Designing an antibody against a bacterial type II secretion system protein E domain

This site poses a mixed chemical problem. Acidic and basic side chains lie close together beside a stretch of prolines and other nonpolar residues, and a binder must accommodate both kinds of surface. The target is a bacterial type II secretion system protein E domain-containing protein, and the binder is an antibody Fv.

Target sequence: MGIEGFLVSSSLIGVLAQRLVRVICPKCKEPYAPPQELVDKVPFLADTVTYYGTGCDECRGTGYRGRTGIFELMVITDEIRRLVLERASSDKIRQEAVAGGMQILRESGMQKVKEGDTTIEEVLRVTQEGA

Starting binder: VH: EVQLQQSGPELVKPGASVKMSCKASGYTFTRFFLHWVKQKPGQGLEWIGYIFAFNNEVKYNEKFKGKATLTSDKSSSTAYMELSSLTSEDSAVYYCARSGKLDYWGQGTLVTVSA VL: DIVMTQSPATLSVTPGDRVSLSCRASQSVDFKLHWYRQKSHESPRLLIKYASDLQSGIPSRFSGSGSGSDFTLSINSVEPEDVGVYYCQNDYDLLLTFGSGTKLEIK

The two are predicted to dock like this:
């Protein structure tokens, strides 16, 4: 996240990142196993039934209808505020936020995969570095 | 092309067991549920259960618990069904079929139970 | 278990007729309803998936409608090759049940 540290004030209480993922079409939603290459990237998938849309007229063959948000909220604690004032790297600020309990975007997205709302492909697409 | 190739016909005696196979090709076997369906001569279709080879999950129609046992071998892309304690009521054609919408069917395995 | 009720049990028609086959579920199955035709000595063949979606390779004279618990398969102009038994089936909650079938015959 791009933080302009000189503008962080005592009134800033959190920073929210959001990405949109497509929702599995409820009409043609079916359980499936993800491809092996995705399981290699995300090991929890080896044990998890996931879902996809097979494609139907309602979704025009795509398997998706609609979009939902996945989120990452960084609460601005005293330690986060100190790191910003010290001009610490984004990585260091992120590490502190995670240590303080922040759920990162990919983890939020994986929860939606487990719930059957979206696919692993969608989550990986919006949470890859450099995207 | 998706194909489900089933093993050949079986003639067996009452009280015996039989194990039949369903070999998948043309798709990734572990990605889809595979269902088994019974059809007695001149009668309708009856669902037996499914196997999901990805995690070896099996579910049975209550009527077939203790009668049918579903297994699979990922390395050969083959599903198996074993029927135990055979009676004349088990004489039927048995099909395997892919996914919940049963988009591809095997050719069927005829089991004849005869004294 | 969800009970699937098909009617009529047998339907005798003349080629060119428009026919409708009924399938009623004992509780809602949403859109998880599929239709099959089984010709003599053959495996069943998927015609309609998800209540109304025509399967690839199936003639456009076949159509499906309904949702929830009441479903209809229609053939807008029956051809001699349509003789066979028609089954509806649901996979709600991954548990499958079939209707008893409707036998379609040509007079």
């Amino acid at each position: 996240m791009g933080i302009e540290g000189f503008l962080v004030s005592s009134s800033l209480i959190g920073v929210l990142a959001q990405r949109l993922v497509r929702v599995i079409c409820p009409k043609c939603k079916e359980p499936y196993a993800p491809p092996q290459e995705l399981v290699d990237k995300v090991p929890f998938l080896a044990d998890t039934v996931t879902y996809y849309g097979t494609g139907c007229d309602e979704c025009r063959g795509t398997g998706y209808r609609g979009r939902t948000g996945i989120f990452e909220l960084m609460v601005i604690t005293d330690e986060i505020r100190r790191l910003v004032l010290e001009r610490a790297s984004s990585d260091k600020i992120r590490q502190e936020a995670v240590a303080g309990g922040m759920q990162i975007l990919r983890e939020s997205g994986m929860q939606k995969v487990k719930e059957g709302d979206t696919t692993i492909e969608e989550v990986l697409r919006v949470t890859q570095e450099g995207a | 092309e998706v194909q489900l190739q089933q093993s050949g016909p079986e003639l067996v005696k009452p009280g015996a067991s039989v194990k039949m196979s369903c070999k998948a090709s043309g798709y990734t076997f572990t990605r889809f549920f595979l269902h088994w369906v019974k059809q007695k001569p001149g009668q309708g279709l009856e669902w037996i259960g499914y196997i999901f080879a990805f995690n070896n999950e099996v579910k049975y129609n209550e009527k077939f618990k203790g009668k049918a046992t579903l297994t699979s071998d990922k390395s050969s892309s083959t599903a198996y069904m074993e029927l135990s304690s055979l009676t004349s009521e088990d004489s039927a054609v048995y099909y395997c079929a892919r996914s919940g919408k049963l988009d591809y069917w095997g050719q069927g395995t005829l089991v004849t139970v005869s004294a | 278990d969800i009970v699937m009720t098909q009617s009529p049990a047998t339907l005798s028609v003349t080629p060119g007729d428009r026919v409708s086959l009924s399938c009623r579920a004992s509780q809602s199955v949403d859109f998880k309803l599929h239709w099959y035709r089984q010709k003599s000595h053959e495996s069943p063949r998927l015609l309609i998936k998800y209540a109304s979606d025509l399967q690839s390779g199936i003639p456009s004279r076949f159509s499906g409608s309904g949702s929830g618990s009441d479903f209809t398969l229609s053939i807008n102009s029956v051809e001699p090759e349509d003789v066979g038994v028609y089954y509806c089936q649901n996979d709600y909650d991954l548990l499958l049940t079939f209707g008893s079938g409707t036998k379609l015959e040509i007079k």

Binder residues carry HC for the heavy chain or LC for the light chain, and all others belong to the target. Numbering runs sequentially along each chain. All structures and binding effects are computed, and none has been checked by experiment. Each step edits the parent sequence, the best design so far, and is compared with it.

Step 1. Is HC G100F + HC K101H predicted to improve or worsen binding?

Result: Improve it, and both edits are kept. In CDR-H3, HC G100 only grazes target E30, whereas phenylalanine rests against P31 and makes a backbone hydrogen bond to E30. HC H101 trades the lysine's salt bridge with E30 for hydrogen bonds and packing, and also meets T54. Covering more surface may outweigh the lost charge pair.

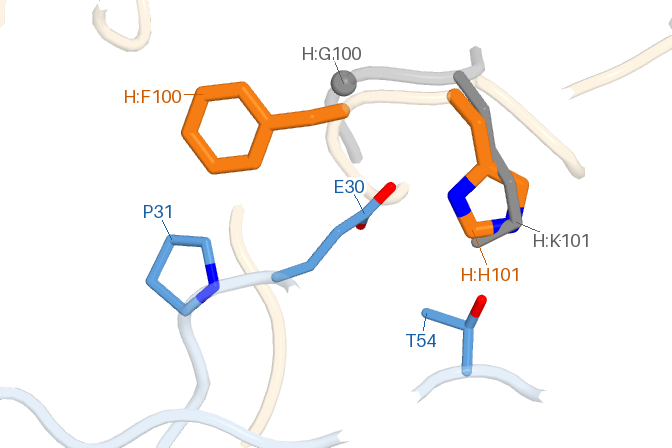
HC G100F + HC K101H beside target E30, P31 and T54, with old side chains gray, new ones orange and target residues blue. In every panel, a dashed line is a polar contact in that particular model; the text follows the consensus of the predictions, so the two can differ.

Step 2. Is HC F33Y + LC D53T likely to hurt the interaction?

Result: No, it should help, and both edits join the parent sequence. In CDR-H1, HC Y33 keeps a ring against target P31. In CDR-L2, LC T53 gives up a salt bridge to K27 but replaces a like-charge contact with D57 by a hydrogen bond. Relief of that repulsion plausibly contributes.

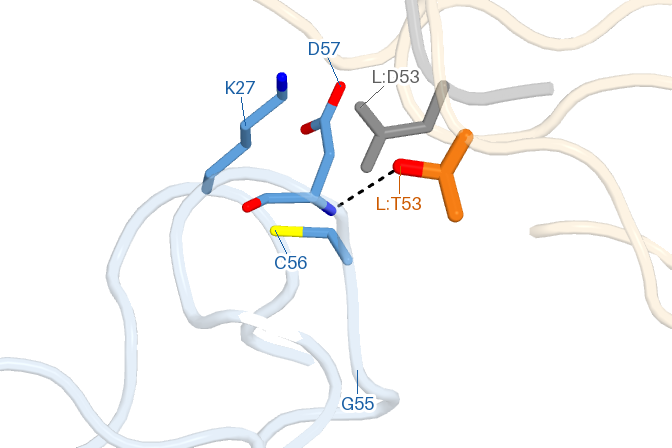
LC D53T beside target K27, G55, C56 and D57.

Step 3. Does HC F32Y + LC F31E + LC S52R weaken predicted binding?

Result: Yes, it does. LC R52 forms a salt bridge with target D57, replacing serine's hydrogen bonds to K27 and D57. In CDR-L1, LC E31 still lies against K27 but brings a negative charge near E58, a possible cost. HC Y32 remains peripheral.

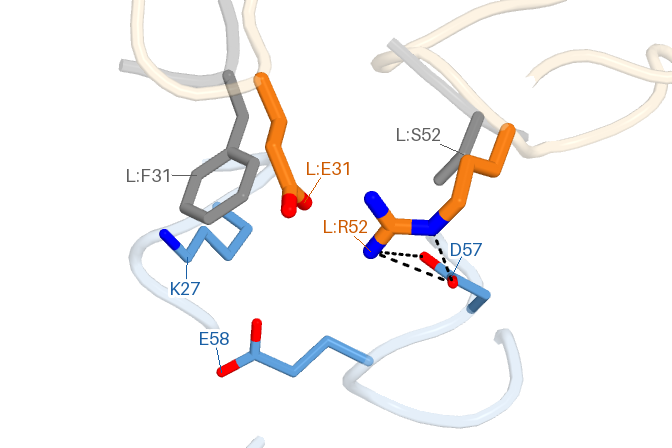
LC S52R + LC F31E beside target K27, D57 and E58.

Step 4. Does HC S99N + LC S52R improve modelled binding?

Result: No, it makes it worse. HC N99, like the serine, only brushes the target. LC R52 loses serine's hydrogen bonds and sits near the positive target K27, this time without a salt bridge, which may explain the decline.

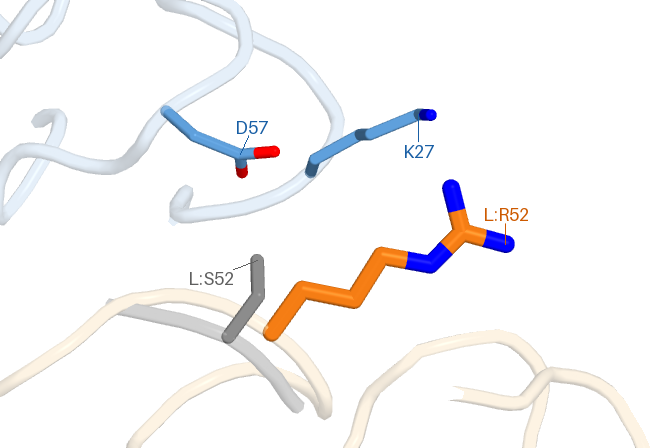
LC S52R beside target K27 and D57.

Step 5. Is HC F52L + HC E57I + LC S52R expected to strengthen or weaken binding?

Result: Strengthen it, and all three edits are kept. LC R52 now pairs with both target D57 and E58, perhaps offsetting its closeness to K27. In CDR-H2, the smaller HC L52 keeps A33 but loses Y32 and V49, while nearby HC F54 gains Q36 and L45. HC position 57 has no lasting contact before or after. No single edit can take the credit.

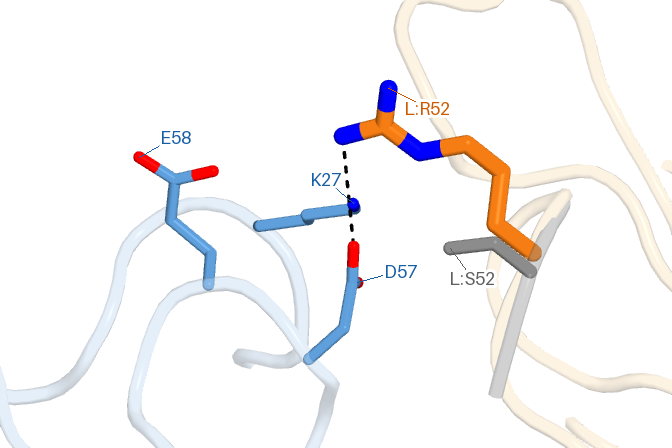
LC S52R beside target K27, D57 and E58.

Step 6. Would HC F54I + HC N55S be expected to harm the interaction?

Result: Yes, it likely harms it greatly. In the parent sequence, HC F54 nestles among target A33, P34, Q36, V39, L45 and A46, and HC N55 hydrogen-bonds to the A46 backbone. The variant cannot be placed reliably, so disruption of this largely nonpolar patch is only an inference.

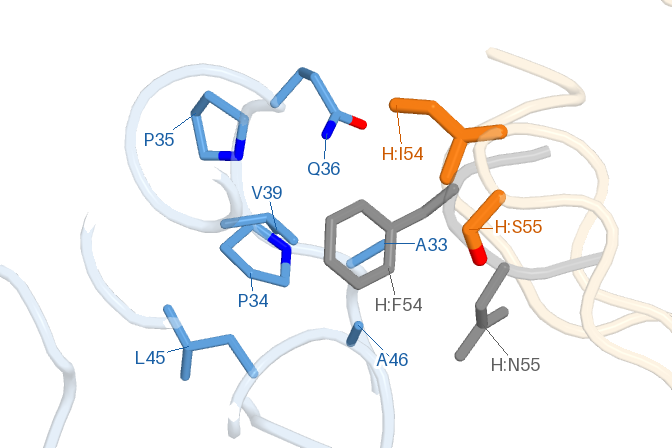
HC F54I + HC N55S beside target A33, P34, Q36, V39, L45 and A46.

Step 7. Does HC S99I + LC F31E + LC Y50S weaken computed binding?

Result: Yes, by a large margin. LC Y50 lies against target K27, C28 and T54 and hydrogen-bonds to E30 and T54, whereas serine scarcely reaches the surface. LC E31 loses most of its contact with K27, and LC R52 loses its D57 salt bridge. HC I99 stays marginal, so the light chain's loosened hold seems the likelier cause.

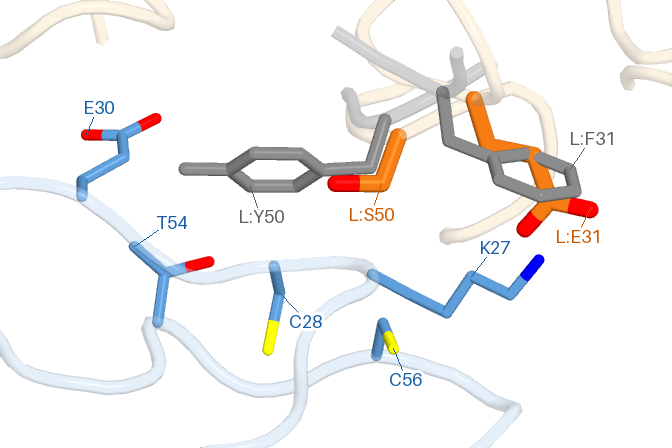
LC Y50S + LC F31E beside target K27, C28, E30, T54 and C56.

Step 8. Is HC S99N + HC F100N predicted to improve binding?

Result: No, it is predicted to worsen it. HC N99 gains a hydrogen bond to target Y52. HC N100 keeps the backbone bond to E30 but leaves P31, and LC K32 loses its bond to the K29 backbone. A small amide probably covers proline less well than an aromatic ring does.

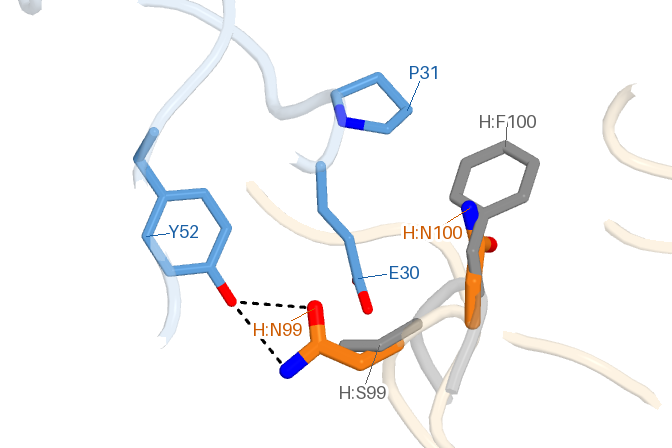
HC S99N + HC F100N beside target E30, P31 and Y52.

Step 9. Does HC L52T + HC S99G raise or lower predicted affinity?

Result: It lowers it. HC T52 loses leucine's contact with target A33, and HC G99 only skims E30. Although HC K74 gains a hydrogen bond to Q36, LC R52 and LC T53 each lose a bond to D57. Reduced packing or a more flexible CDR-H3 could be responsible.

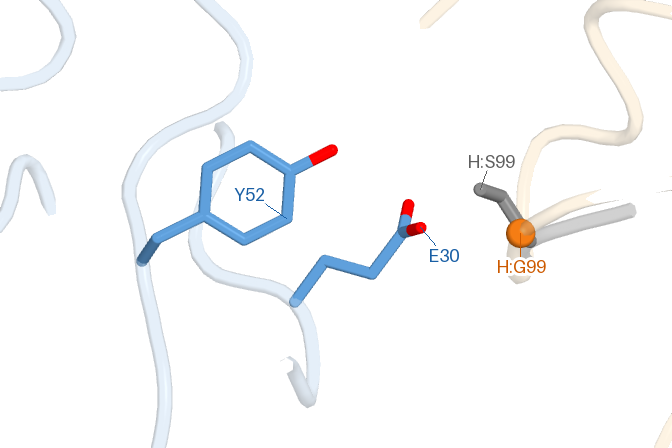
HC S99G beside target E30 and Y52.

Step 10. Is HC F54M + HC F100R + LC L94K likely to hurt the interaction?

Result: Yes, the model suggests so. HC M54 retains target A33, P34 and A46 but misses Q36, V39 and L45. In CDR-L3, LC K94 loses leucine's packing against P31, while HC R100 preserves the contacts with E30 and P31. A new salt bridge from LC D30 to K27 apparently cannot repay the lost packing.

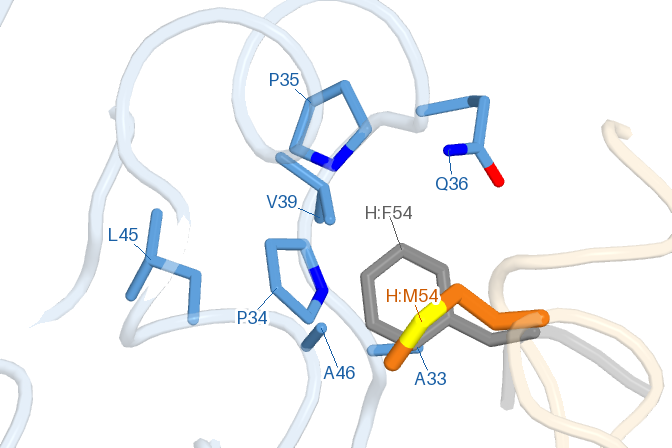
HC F54M beside target A33, P34, Q36, V39, L45 and A46.

Step 11. Does HC T30K + HC H101K + LC R52Q weaken modelled binding?

Result: Yes, it does. HC K30 gains a hydrogen bond to target Q36, and HC K101 restores the salt bridge to E30. However, LC Q52 forfeits the bridges to D57 and E58, HC R31 loses one to E121, and HC F54 slips from Q36 and L45. These losses seem to dominate.

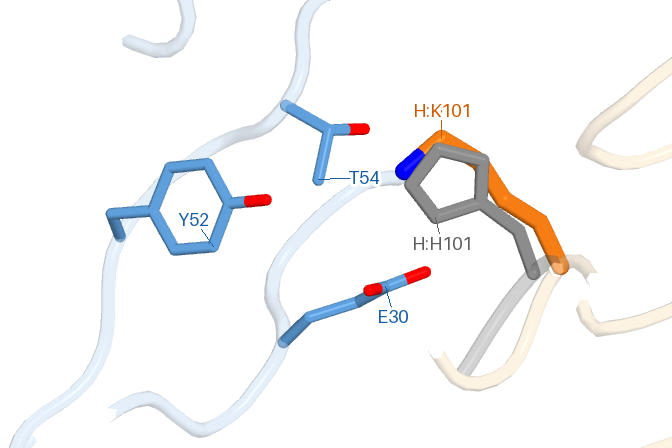
HC H101K beside target E30, Y52 and T54.

Step 12. Does HC F54I + LC Y50I improve predicted binding?

Result: No, it makes it worse. HC I54 keeps target A33, Q36 and V39 but loses P34, L45 and A46. LC I50 still meets K27 and C28 but cannot supply tyrosine's hydrogen bonds to E30 and T54. Hydrophobic character alone appears insufficient to replace both rings.

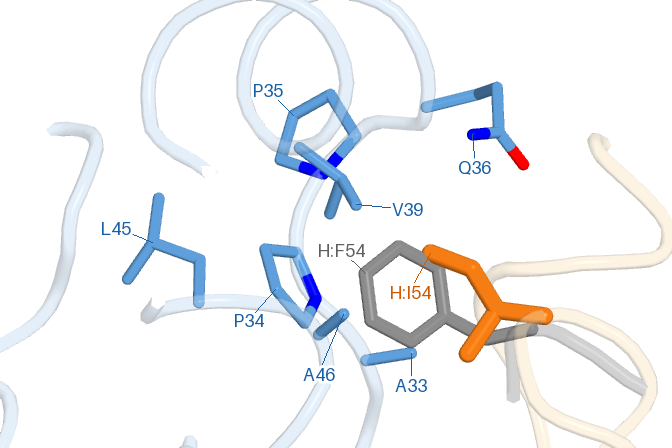
HC F54I beside target A33, P34, Q36, V39, L45 and A46.

Step 13. Is HC T30H + LC R52Y expected to improve or worsen binding?

Result: Worsen it. HC H30, like threonine, makes only glancing contact with target A33 and Q36. Uncharged LC Y52 hardly engages the target, so the lost salt bridges to D57 and E58 are a plausible cause.

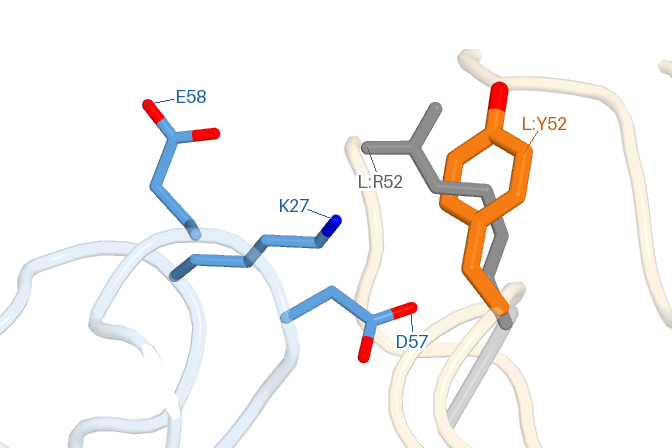
LC R52Y beside target K27, D57 and E58.

Step 14. Would HC V58T + LC R52D be likely to harm the interaction?

Result: No, predicted binding stays about the same, and the parent sequence is retained. HC position 58 makes no stable contact either way. LC D52 pairs with target K27 but sits near the like-charged D57, roughly mirroring arginine's situation. Either charge seems able to find a partner here.

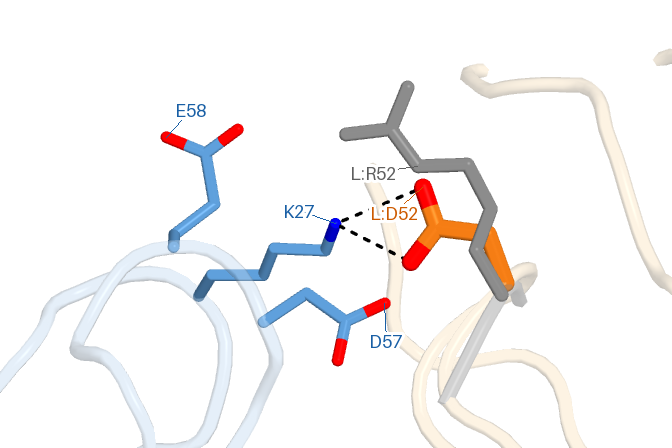
LC R52D beside target K27, D57 and E58.

Step 15. Does HC T30V + LC T53I weaken computed binding?

Result: Yes, severely, and no dependable bound structure emerges. In the parent sequence, HC T30 is peripheral, whereas LC T53 touches target C56 and hydrogen-bonds to the side chain and backbone of D57. Isoleucine adds bulk and removes a hydroxyl, which may fit poorly, but the cause remains uncertain.

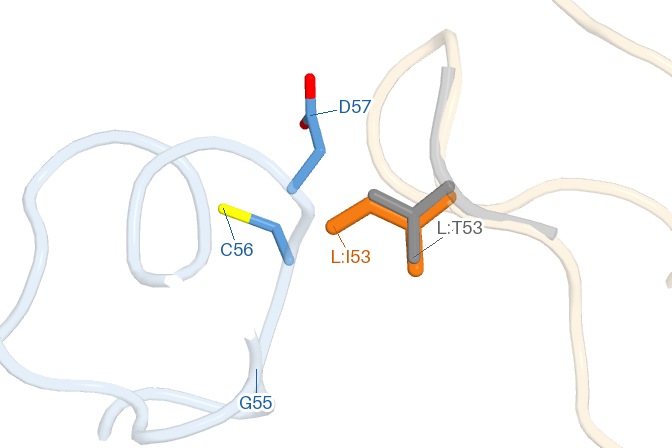
LC T53I, laid onto the parent sequence's pose, beside target G55, C56 and D57.

Step 16. Does LC Y50D + LC R52E improve predicted binding?

Result: Yes, and both edits are kept. LC D50 retains only tyrosine's contact with target C28, and LC E52 pairs with K27 instead of D57 and E58. LC T53 loses its contacts, but new hydrogen bonds link LC K32 to the K27 backbone, LC K49 to T54 and HC F54 to Q36. A more acidic loop may suit K27, though the contacts only partly explain the gain.

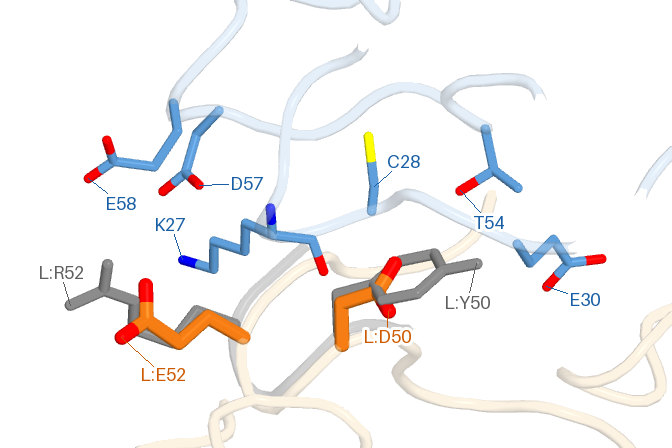
LC Y50D + LC R52E beside target K27, C28, E30, T54, D57 and E58.

The best design carries HC F33Y + HC F52L + HC E57I + HC G100F + HC K101H + LC Y50D + LC S52E + LC D53T. It is predicted to bind far better than the start, with a confidently modelled interface.

Final binder: VH: EVQLQQSGPELVKPGASVKMSCKASGYTFTRFYLHWVKQKPGQGLEWIGYILAFNNIVKYNEKFKGKATLTSDKSSSTAYMELSSLTSEDSAVYYCARSFHLDYWGQGTLVTVSA VL: DIVMTQSPATLSVTPGDRVSLSCRASQSVDFKLHWYRQKSHESPRLLIKDAETLQSGIPSRFSGSGSGSDFTLSINSVEPEDVGVYYCQNDYDLLLTFGSGTKLEIK

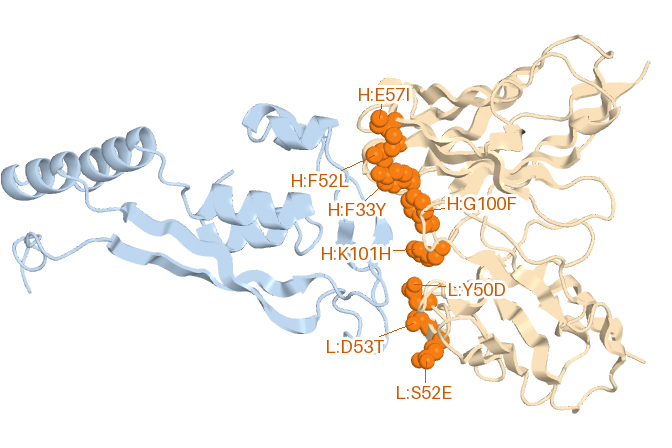
The whole final complex, with the target pale blue, the binder pale orange and side chains that differ from the start as orange spheres.

Because every step combines edits, preferences at single positions are inferences. On the nonpolar side, the predictions favor phenylalanine at HC 54, spanning target A33, P34, V39, L45 and A46, supported by HC L52 and HC N55. They favor surrounding P31 with HC Y33, HC F100 and LC L94. HC H101 supplies a hydrogen bond to E30, and HC R31 engages the A33 backbone and E121.

On the charged side, they favor LC F31 against target K27, with LC K32 and LC K49 as hydrogen-bond donors. LC 52 accepts either charge in a suitable setting, and does best as glutamate alongside LC D50.

The predictions disfavor combinations that remove the ring at HC 54, uncover P31, replace HC S99, or swap the charge at LC 52 for glutamine or tyrosine. The same caution applies to glutamate at LC 31, serine or isoleucine at LC 50, and isoleucine at LC 53.